The binder covered a surface of Clostridial thioredoxin that runs from a tryptophan-bearing loop and the helix after it, across neighboring loops, to an acidic helix. Everything said here about binding comes from computed structures and computed outcomes, with nothing measured.

Target sequence: MTPVTITKENFAELVERAEKPVLVDFWAPWCVYCRRIGPAVDQIAQQYDGQLVVGKVNIDEQPELEERFQVDTIPTLLLFRNGQAGEPLIAPGSKAQIVDWAGL

Starting binder, an 86-residue minibinder: DEEEEEEEEEEIELTAEEFEEMRRYAEEHISDREDLEEVLEMIDELERQGGVTREEIIRLNRFMLRMMRKARERERRRERRRKRRQ

The two are predicted to dock like this:
Amino acid sequence: MTPVTITKENFAELVERAEKPVLVDFWAPWCVYCRRIGPAVDQIAQQYDGQLVVGKVNIDEQPELEERFQVDTIPTLLLFRNGQAGEPLIAPGSKAQIVDWAGL
Amino acid sequence: DEEEEEEEEEEIELTAEEFEEMRRYAEEHISDREDLEEVLEMIDELERQGGVTREEIIRLNRFMLRMMRKARERERRRERRRKRRQ
């Protein structure tokens, strides 16, 4: 499956009330590095389908989510379990780093 | 697997096209001249060094995010004022 688009309108349903872990990728169109790691995030969504959900937040469109989670640089990944985010992963260098950080 | 890459130099090679894209976004969205000049200088410096560390990317993006945030907020204020005058 491809990553889902997360917005302030669907955050509660897709992330807070999710039964599976949710990996959230905070990004923006102007962030060149965000786009370079996008394929790694997409591959994780496909490879671990059924084990976790992967979503993306475009911070240009979702300033409320940016503020709520205190995202001050990008790309920033958060892993939500039971509606709670753990430690962020900032500017990962590879798919393997993301997988390792997520405990997959 | 097991191949531990040396992570002493986490350099990321950006292309000339990627740097130009960064400049284009900055020029289109950063309205304060001093802020824009600072961002462009940061981009130029990174391009000159040929490789970019993860820390440098984080720092550039933190600065860009702050500038883009200021520009978006300025646009929102402009739109609210326009609506009230119409």

In the starting model, the binder's first helix lay along the target's Pro29, Trp30 and Val32 and formed salt bridges with its Arg35 and Arg36. The binder's third helix ran from the target's Tyr33 and Ala91, past Trp30 and Thr73, to Glu66. This was the initial working design, and each new design was made from, and compared with, the working design of the time.

The first design had valine in place of Ile12 and glutamine in place of Arg69, and the calculation showed no preference. Valine still touched the target's Tyr33. Glutamine traded a salt bridge to the target's Glu66 for a hydrogen bond and lost the bond to the Val71 backbone, apparently at little cost. Neither edit was kept.

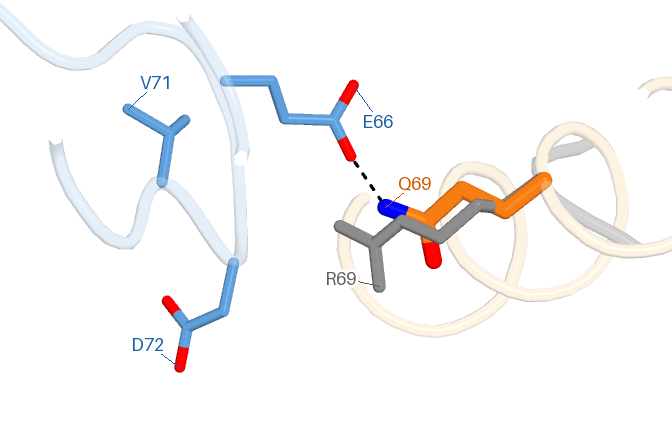
Glutamine (orange) in place of Arg69 (gray), with the target's Glu66, Val71 and Asp72 in blue. The close-ups each come from a single predicted structure, whose polar contacts are dashed; the discussion ignores those that don't recur across predictions.

Arginine in place of Leu14, with tryptophan in place of Asn61, was strongly disfavored by the calculation. No reliable bound arrangement emerged. Asn61 had sat against the target's Trp30 and Ile74, hydrogen-bonding to the latter's backbone, and Leu14 had grazed its Val32 and Arg36. A bulky indole may not have fit, or the new arginine may have repelled the target's Arg36.

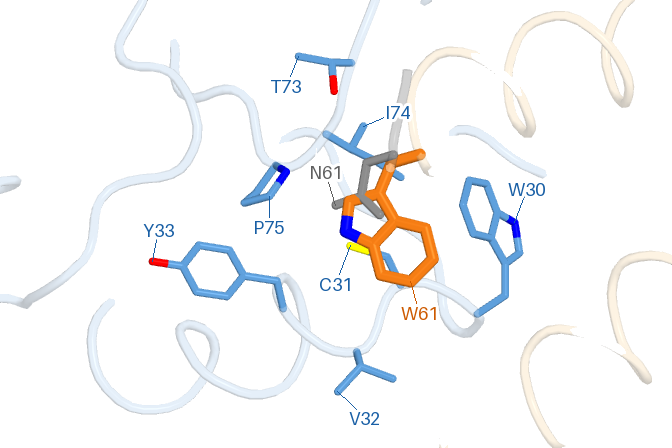
Tryptophan in place of Asn61, with target residues including Trp30, Thr73 and Ile74.

The calculation favored arginine in place of His29 together with isoleucine in place of Leu65. Histidine had made no lasting contact, whereas arginine formed a salt bridge with the target's Asp60. Isoleucine kept leucine's contacts with the target's Trp30, Ile59 and Thr73, and exchanged Asp72 for the nonpolar Ile74. The binder's Arg72 also reached the target's Pro63, while its Arg54 lost a hydrogen bond to the Ile90 backbone. Charge pairing, a better nonpolar fit or both could explain the gain. This became the working design.

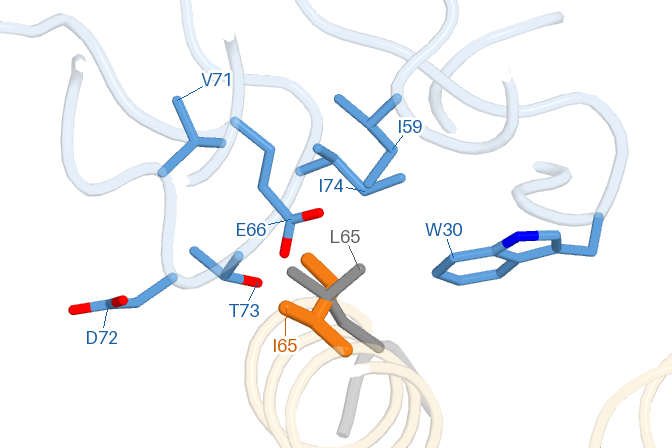
Isoleucine in place of Leu65, with target residues including Trp30, Ile59, Thr73 and Ile74.

Proline in place of Glu7 and leucine in place of Arg62 left the assessment essentially unchanged and were not retained. Position 7 stayed clear of the target. Leucine lost arginine's side-chain contact with the target's Thr73 but preserved the backbone hydrogen bond, which suggested that arginine itself was dispensable there.

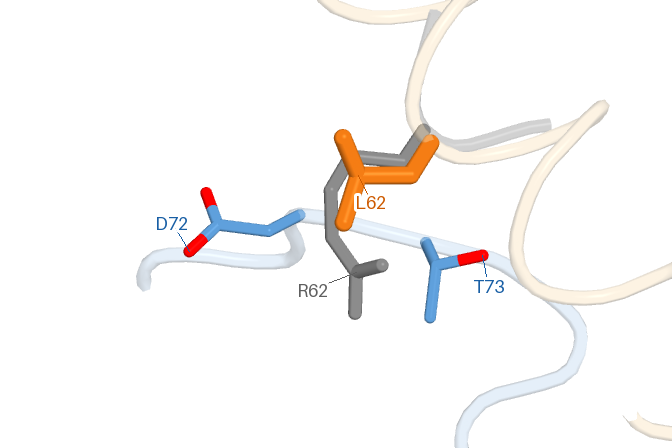
Leucine in place of Arg62, with the target's Asp72 and Thr73.

With isoleucine in place of Glu7 and leucine in place of Arg54, the next design was favored by the calculation. Arg54 had touched only the target's Ala91, while leucine lay against both Ala91 and Tyr33, a ring that the binder's Ile57 ceased to touch. The binder's Ile65 also met the target's Asp72, and its Arg76 paired with Glu67. Leucine plausibly suited the nonpolar patch better than a charged group, though the edit at position 7, which made no contact, could also have contributed. Both edits entered the working design.

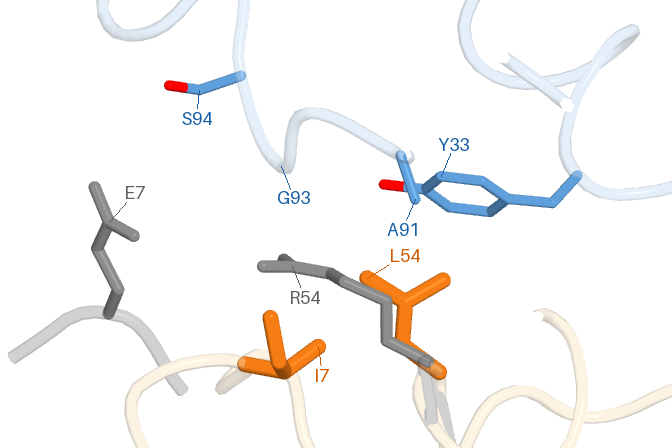
Leucine in place of Arg54 and isoleucine in place of Glu7, with target residues including Tyr33 and Ala91.

Phenylalanine in place of Leu54, paired with leucine in place of Met68, was disfavored. The ring retained the target's Tyr33 but lost Ala91, while position 68 still touched Trp30. Farther along, the binder's Arg72 and Arg76 lost their salt bridges to the target's Glu67, although its Tyr25 gained a hydrogen bond to Asp60. The third helix may have settled differently in response to either edit.

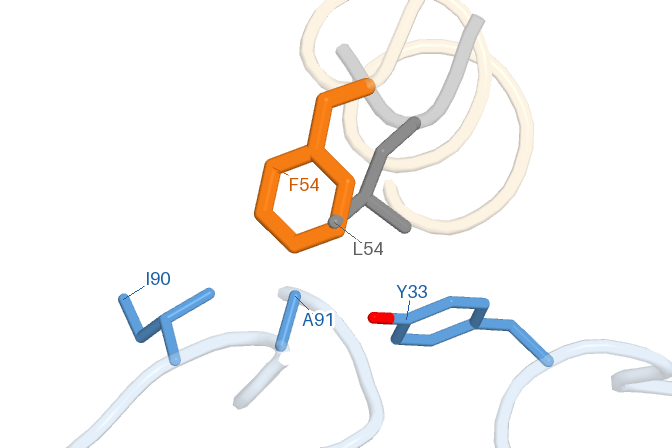
Phenylalanine in place of Leu54, with the target's Tyr33, Ile90 and Ala91.

Arginine in place of Glu8 and tyrosine in place of Arg69 were neither favored nor disfavored, and the working design stood. Position 8 made no sustained contact. Tyrosine rested against the target's Glu67, giving up salt bridges to Glu66 and Asp72 and the hydrogen bond to Val71. The binder's Arg62 paired with Asp72 instead, perhaps offsetting the loss.

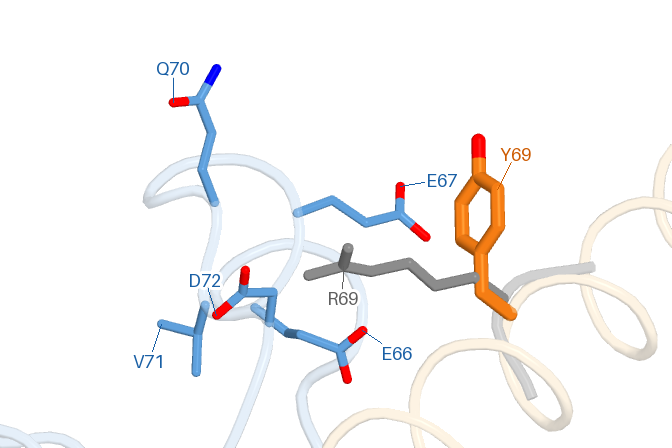
Tyrosine in place of Arg69, with target residues including Glu66, Glu67 and Asp72.

The calculation disfavored valine in place of Ile65 combined with lysine in place of Arg72. Valine, a carbon shorter, no longer reached the target's Ile59 or Ile74. Lysine hydrogen-bonded to the Ile59 backbone but lost arginine's contact with the target's Pro63 and its salt bridges to Glu66 and Glu67. Either loss could have mattered, and keeping the positive charge had not preserved the pairing.

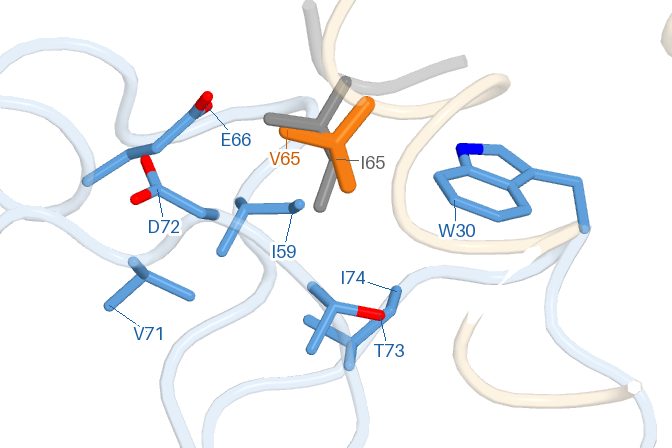
Valine in place of Ile65, with target residues including Trp30, Ile59 and Ile74.

A design with glutamine in place of Glu18 and methionine in place of Arg69 was disfavored. Glutamine stayed against the target's Val32 but could not form a salt bridge with Arg36, and the binder's Glu13 lost its backbone hydrogen bond to that arginine. Methionine merely brushed the target's Glu66. The binder's Arg62 again paired with Asp72, but polar contacts had thinned at both ends of the interface.

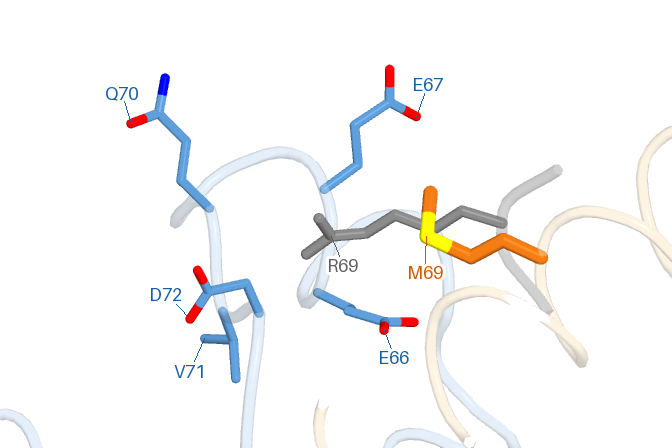
Methionine in place of Arg69, with target residues including Glu66, Val71 and Asp72.

Methionine in place of Leu54 and phenylalanine in place of Arg69 were heavily disfavored by the calculation. Methionine touched the target's Tyr33 but not Ala91. Phenylalanine lay against the target's Glu67 much as tyrosine had, with the binder's Arg62 again taking up Asp72. The binder's Glu18 and Glu21 also lost their salt bridges to the target's Arg36 and Arg35. Since tyrosine had been tolerated, losing Arg69 seemed unlikely to be the whole explanation.

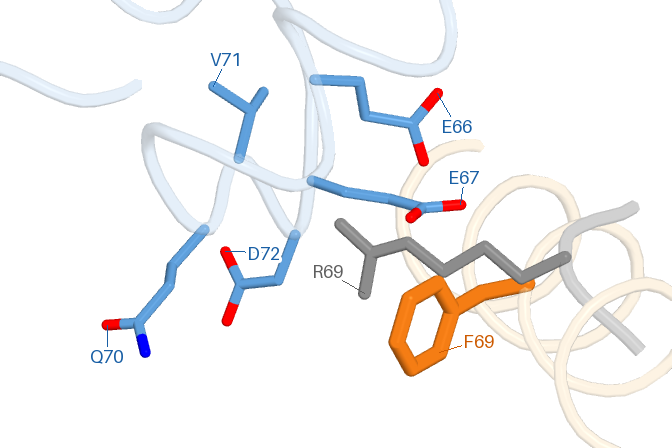
Phenylalanine in place of Arg69, with target residues including Glu66, Glu67 and Asp72.

Next came proline in place of Asn61 and isoleucine in place of Met64, which the calculation disfavored. Both still touched the target's Trp30, and proline kept Ile74, but its side chain could not hydrogen-bond to that residue's backbone. Proline also tends to distort a helix, which might explain why the binder's Leu54 and Ile58 lost the target's Ala91 while its Ile57 regained Tyr33.

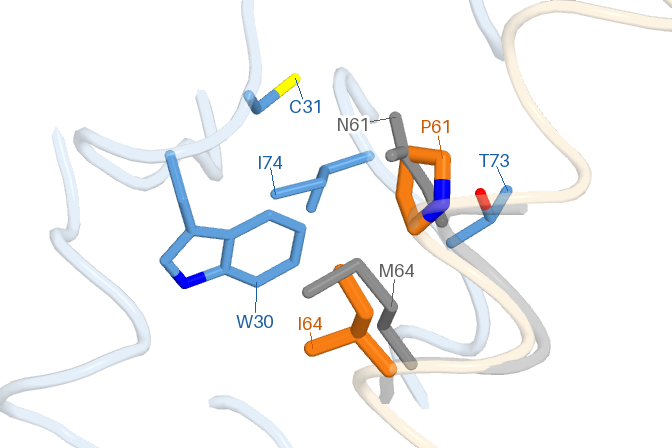
Proline in place of Asn61 and isoleucine in place of Met64, with target residues including Trp30 and Ile74.

Tyrosine in place of Arg62, alongside methionine in place of Arg69, was disfavored. Tyrosine leaned on the target's Asp72, and the backbone hydrogen bond to Thr73 disappeared. Methionine once more only grazed the target's Glu66. With both arginines gone, neither position could pair with Asp72, a possible contributor to the result.

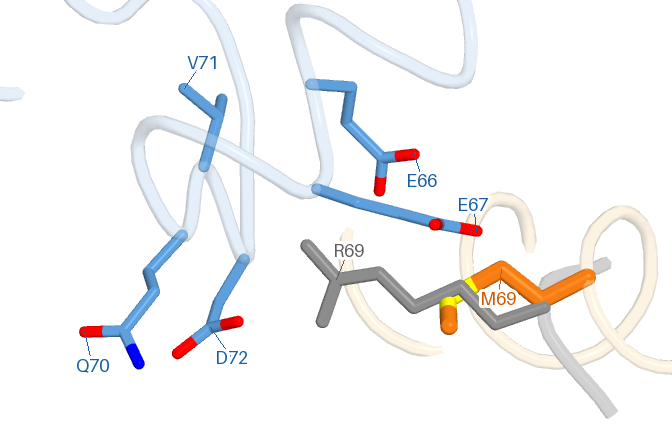
Methionine in place of Arg69, with the target's Glu66, Glu67, Gln70, Val71 and Asp72.

Threonine in place of Leu14 and alanine in place of Tyr25 were favored by the calculation. Threonine made only a glancing contact with the target's Val32, where leucine had rested against it. Alanine kept the target's Trp30 but lost Pro29. The contacts did not explain the gain, although relief of crowding was conceivable. Both edits were carried into the working design.

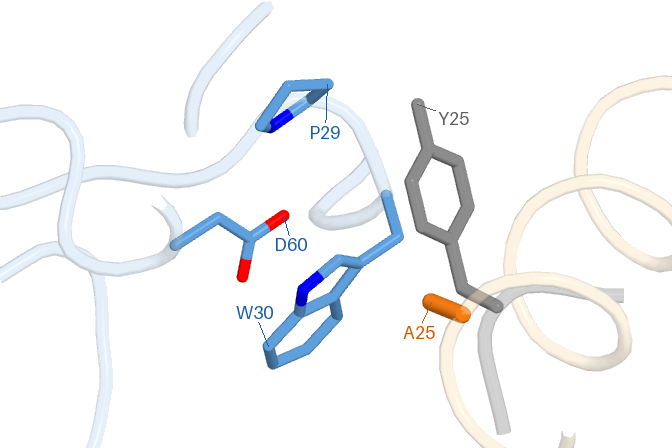
Alanine in place of Tyr25, with the target's Pro29, Trp30 and Asp60.

The calculation was indifferent to valine in place of Ile12 with proline in place of Glu13, and neither was adopted. Valine again held the target's Tyr33. The hydrogen bond to its Arg36 survived, consistent with a bond made through the binder's backbone carbonyl, which proline retains.

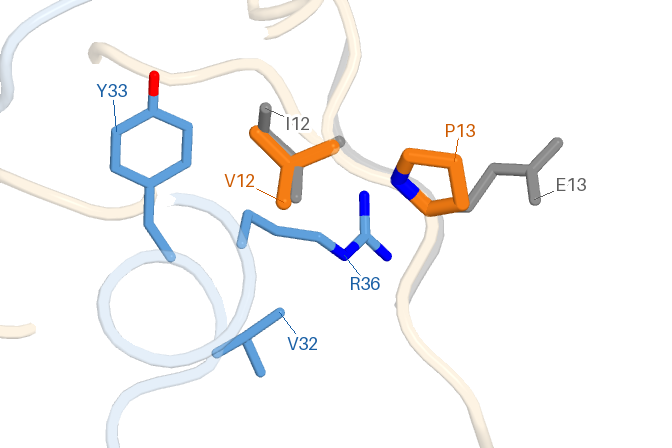
Valine in place of Ile12 and proline in place of Glu13, with the target's Val32, Tyr33 and Arg36.

Tyrosine in place of Arg29 and asparagine in place of Arg72 made a design that was disfavored. Tyrosine still touched the target's Asp60, but without a salt bridge. The short asparagine scarcely reached the target's Pro63 and lost Glu66 and Glu67, and the binder's Ile65 came away from Trp30. Removing positive charges that faced an acidic surface was a likely cause.

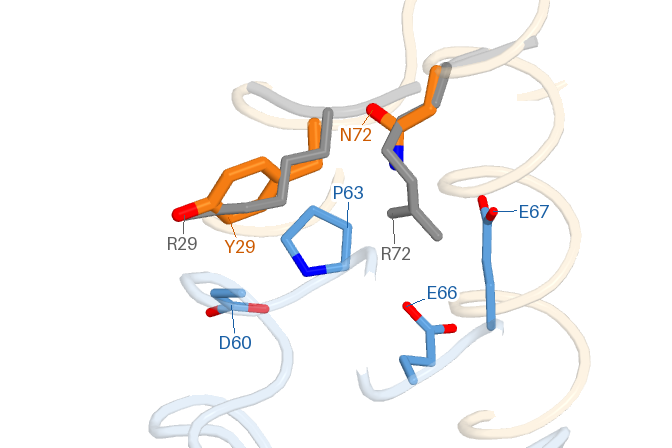
Asparagine in place of Arg72 and tyrosine in place of Arg29, with the target's Asp60, Pro63, Glu66 and Glu67.

The calculation strongly disfavored methionine in place of Ala25 with tyrosine in place of Arg76. Methionine still touched the target's Trp30, but the binder's Arg29 fitted less closely against Asp60. Tyrosine lost the salt bridge to the target's Glu67 and found no other partner. Crowding or lost charge pairing may have contributed, though the contact changes looked modest for so large a drop.

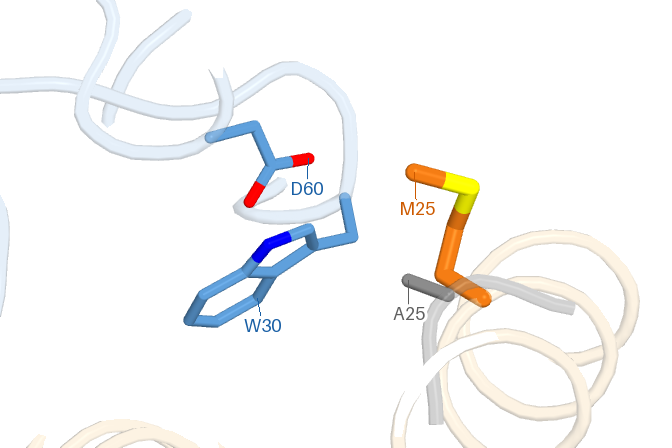
Methionine in place of Ala25, with the target's Trp30 and Asp60.

Alanine in place of Glu28 and leucine in place of Phe63 made no appreciable difference to the calculation. Neither position had a persistent target contact before or after, and the working design was unchanged.

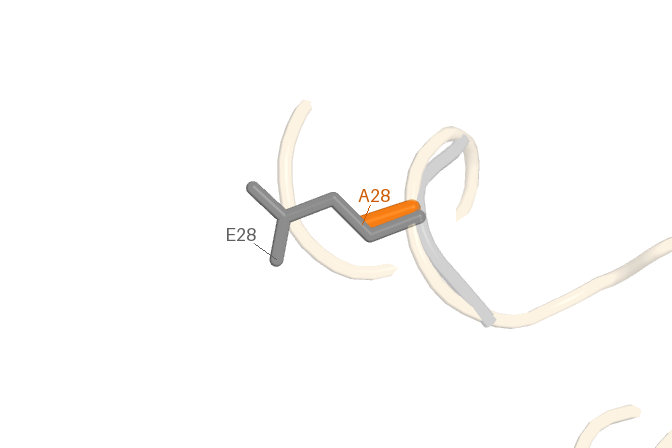
Alanine in place of Glu28, with no target residue near enough to be drawn.

The best design overall therefore carried Ile7, Thr14, Ala25, Arg29, Leu54 and Ile65. It was strongly favored over the start, and its interface was predicted with confidence.

Final binder: DEEEEEIEEEEIETTAEEFEEMRRAAEERISDREDLEEVLEMIDELERQGGVTLEEIIRLNRFMIRMMRKARERERRRERRRKRRQ

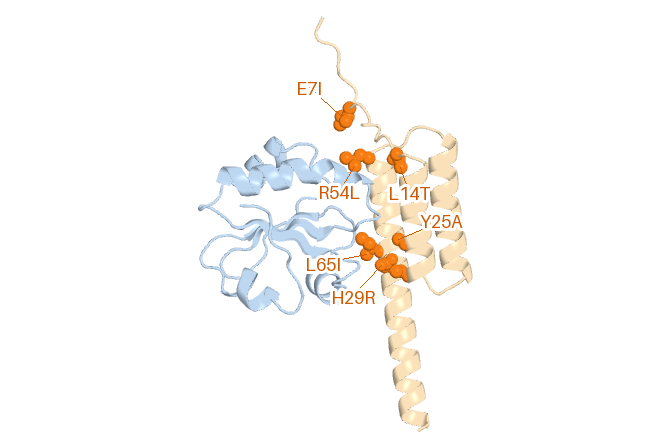
The final complex, with the target in pale blue, the binder in pale orange and side chains that differ from the start as orange spheres.

For this target, the predictions favored a closely fitted nonpolar center with complementary charges on either side, although the paired edits left each residue's share uncertain. Around the target's Trp30, the preferred binder had a small Ala25, methionines at 64 and 68, an Ile65 long enough to reach the target's Ile59 and Ile74, and a compact Asn61 bonding to the Ile74 backbone. Leucine at binder position 54 spanned the target's Tyr33 and Ala91, while the binder's Ile58 and Arg62 made backbone hydrogen bonds to Thr73.

On the acidic side, the predictions favored binder arginines at 29, facing the target's Asp60, and at 72 and 76, facing its Glu66 and Glu67. Position 69 was more forgiving, accepting glutamine or tyrosine, though designs with methionine or phenylalanine there were disfavored. On the basic side, the binder's Glu18 and Glu21 matched the target's Arg36 and Arg35. The edits to avoid, judging by the disfavored designs, were tryptophan or proline at binder position 61, phenylalanine or methionine at 54, methionine at 25, a shorter side chain at 65, and removal of the flanking charges.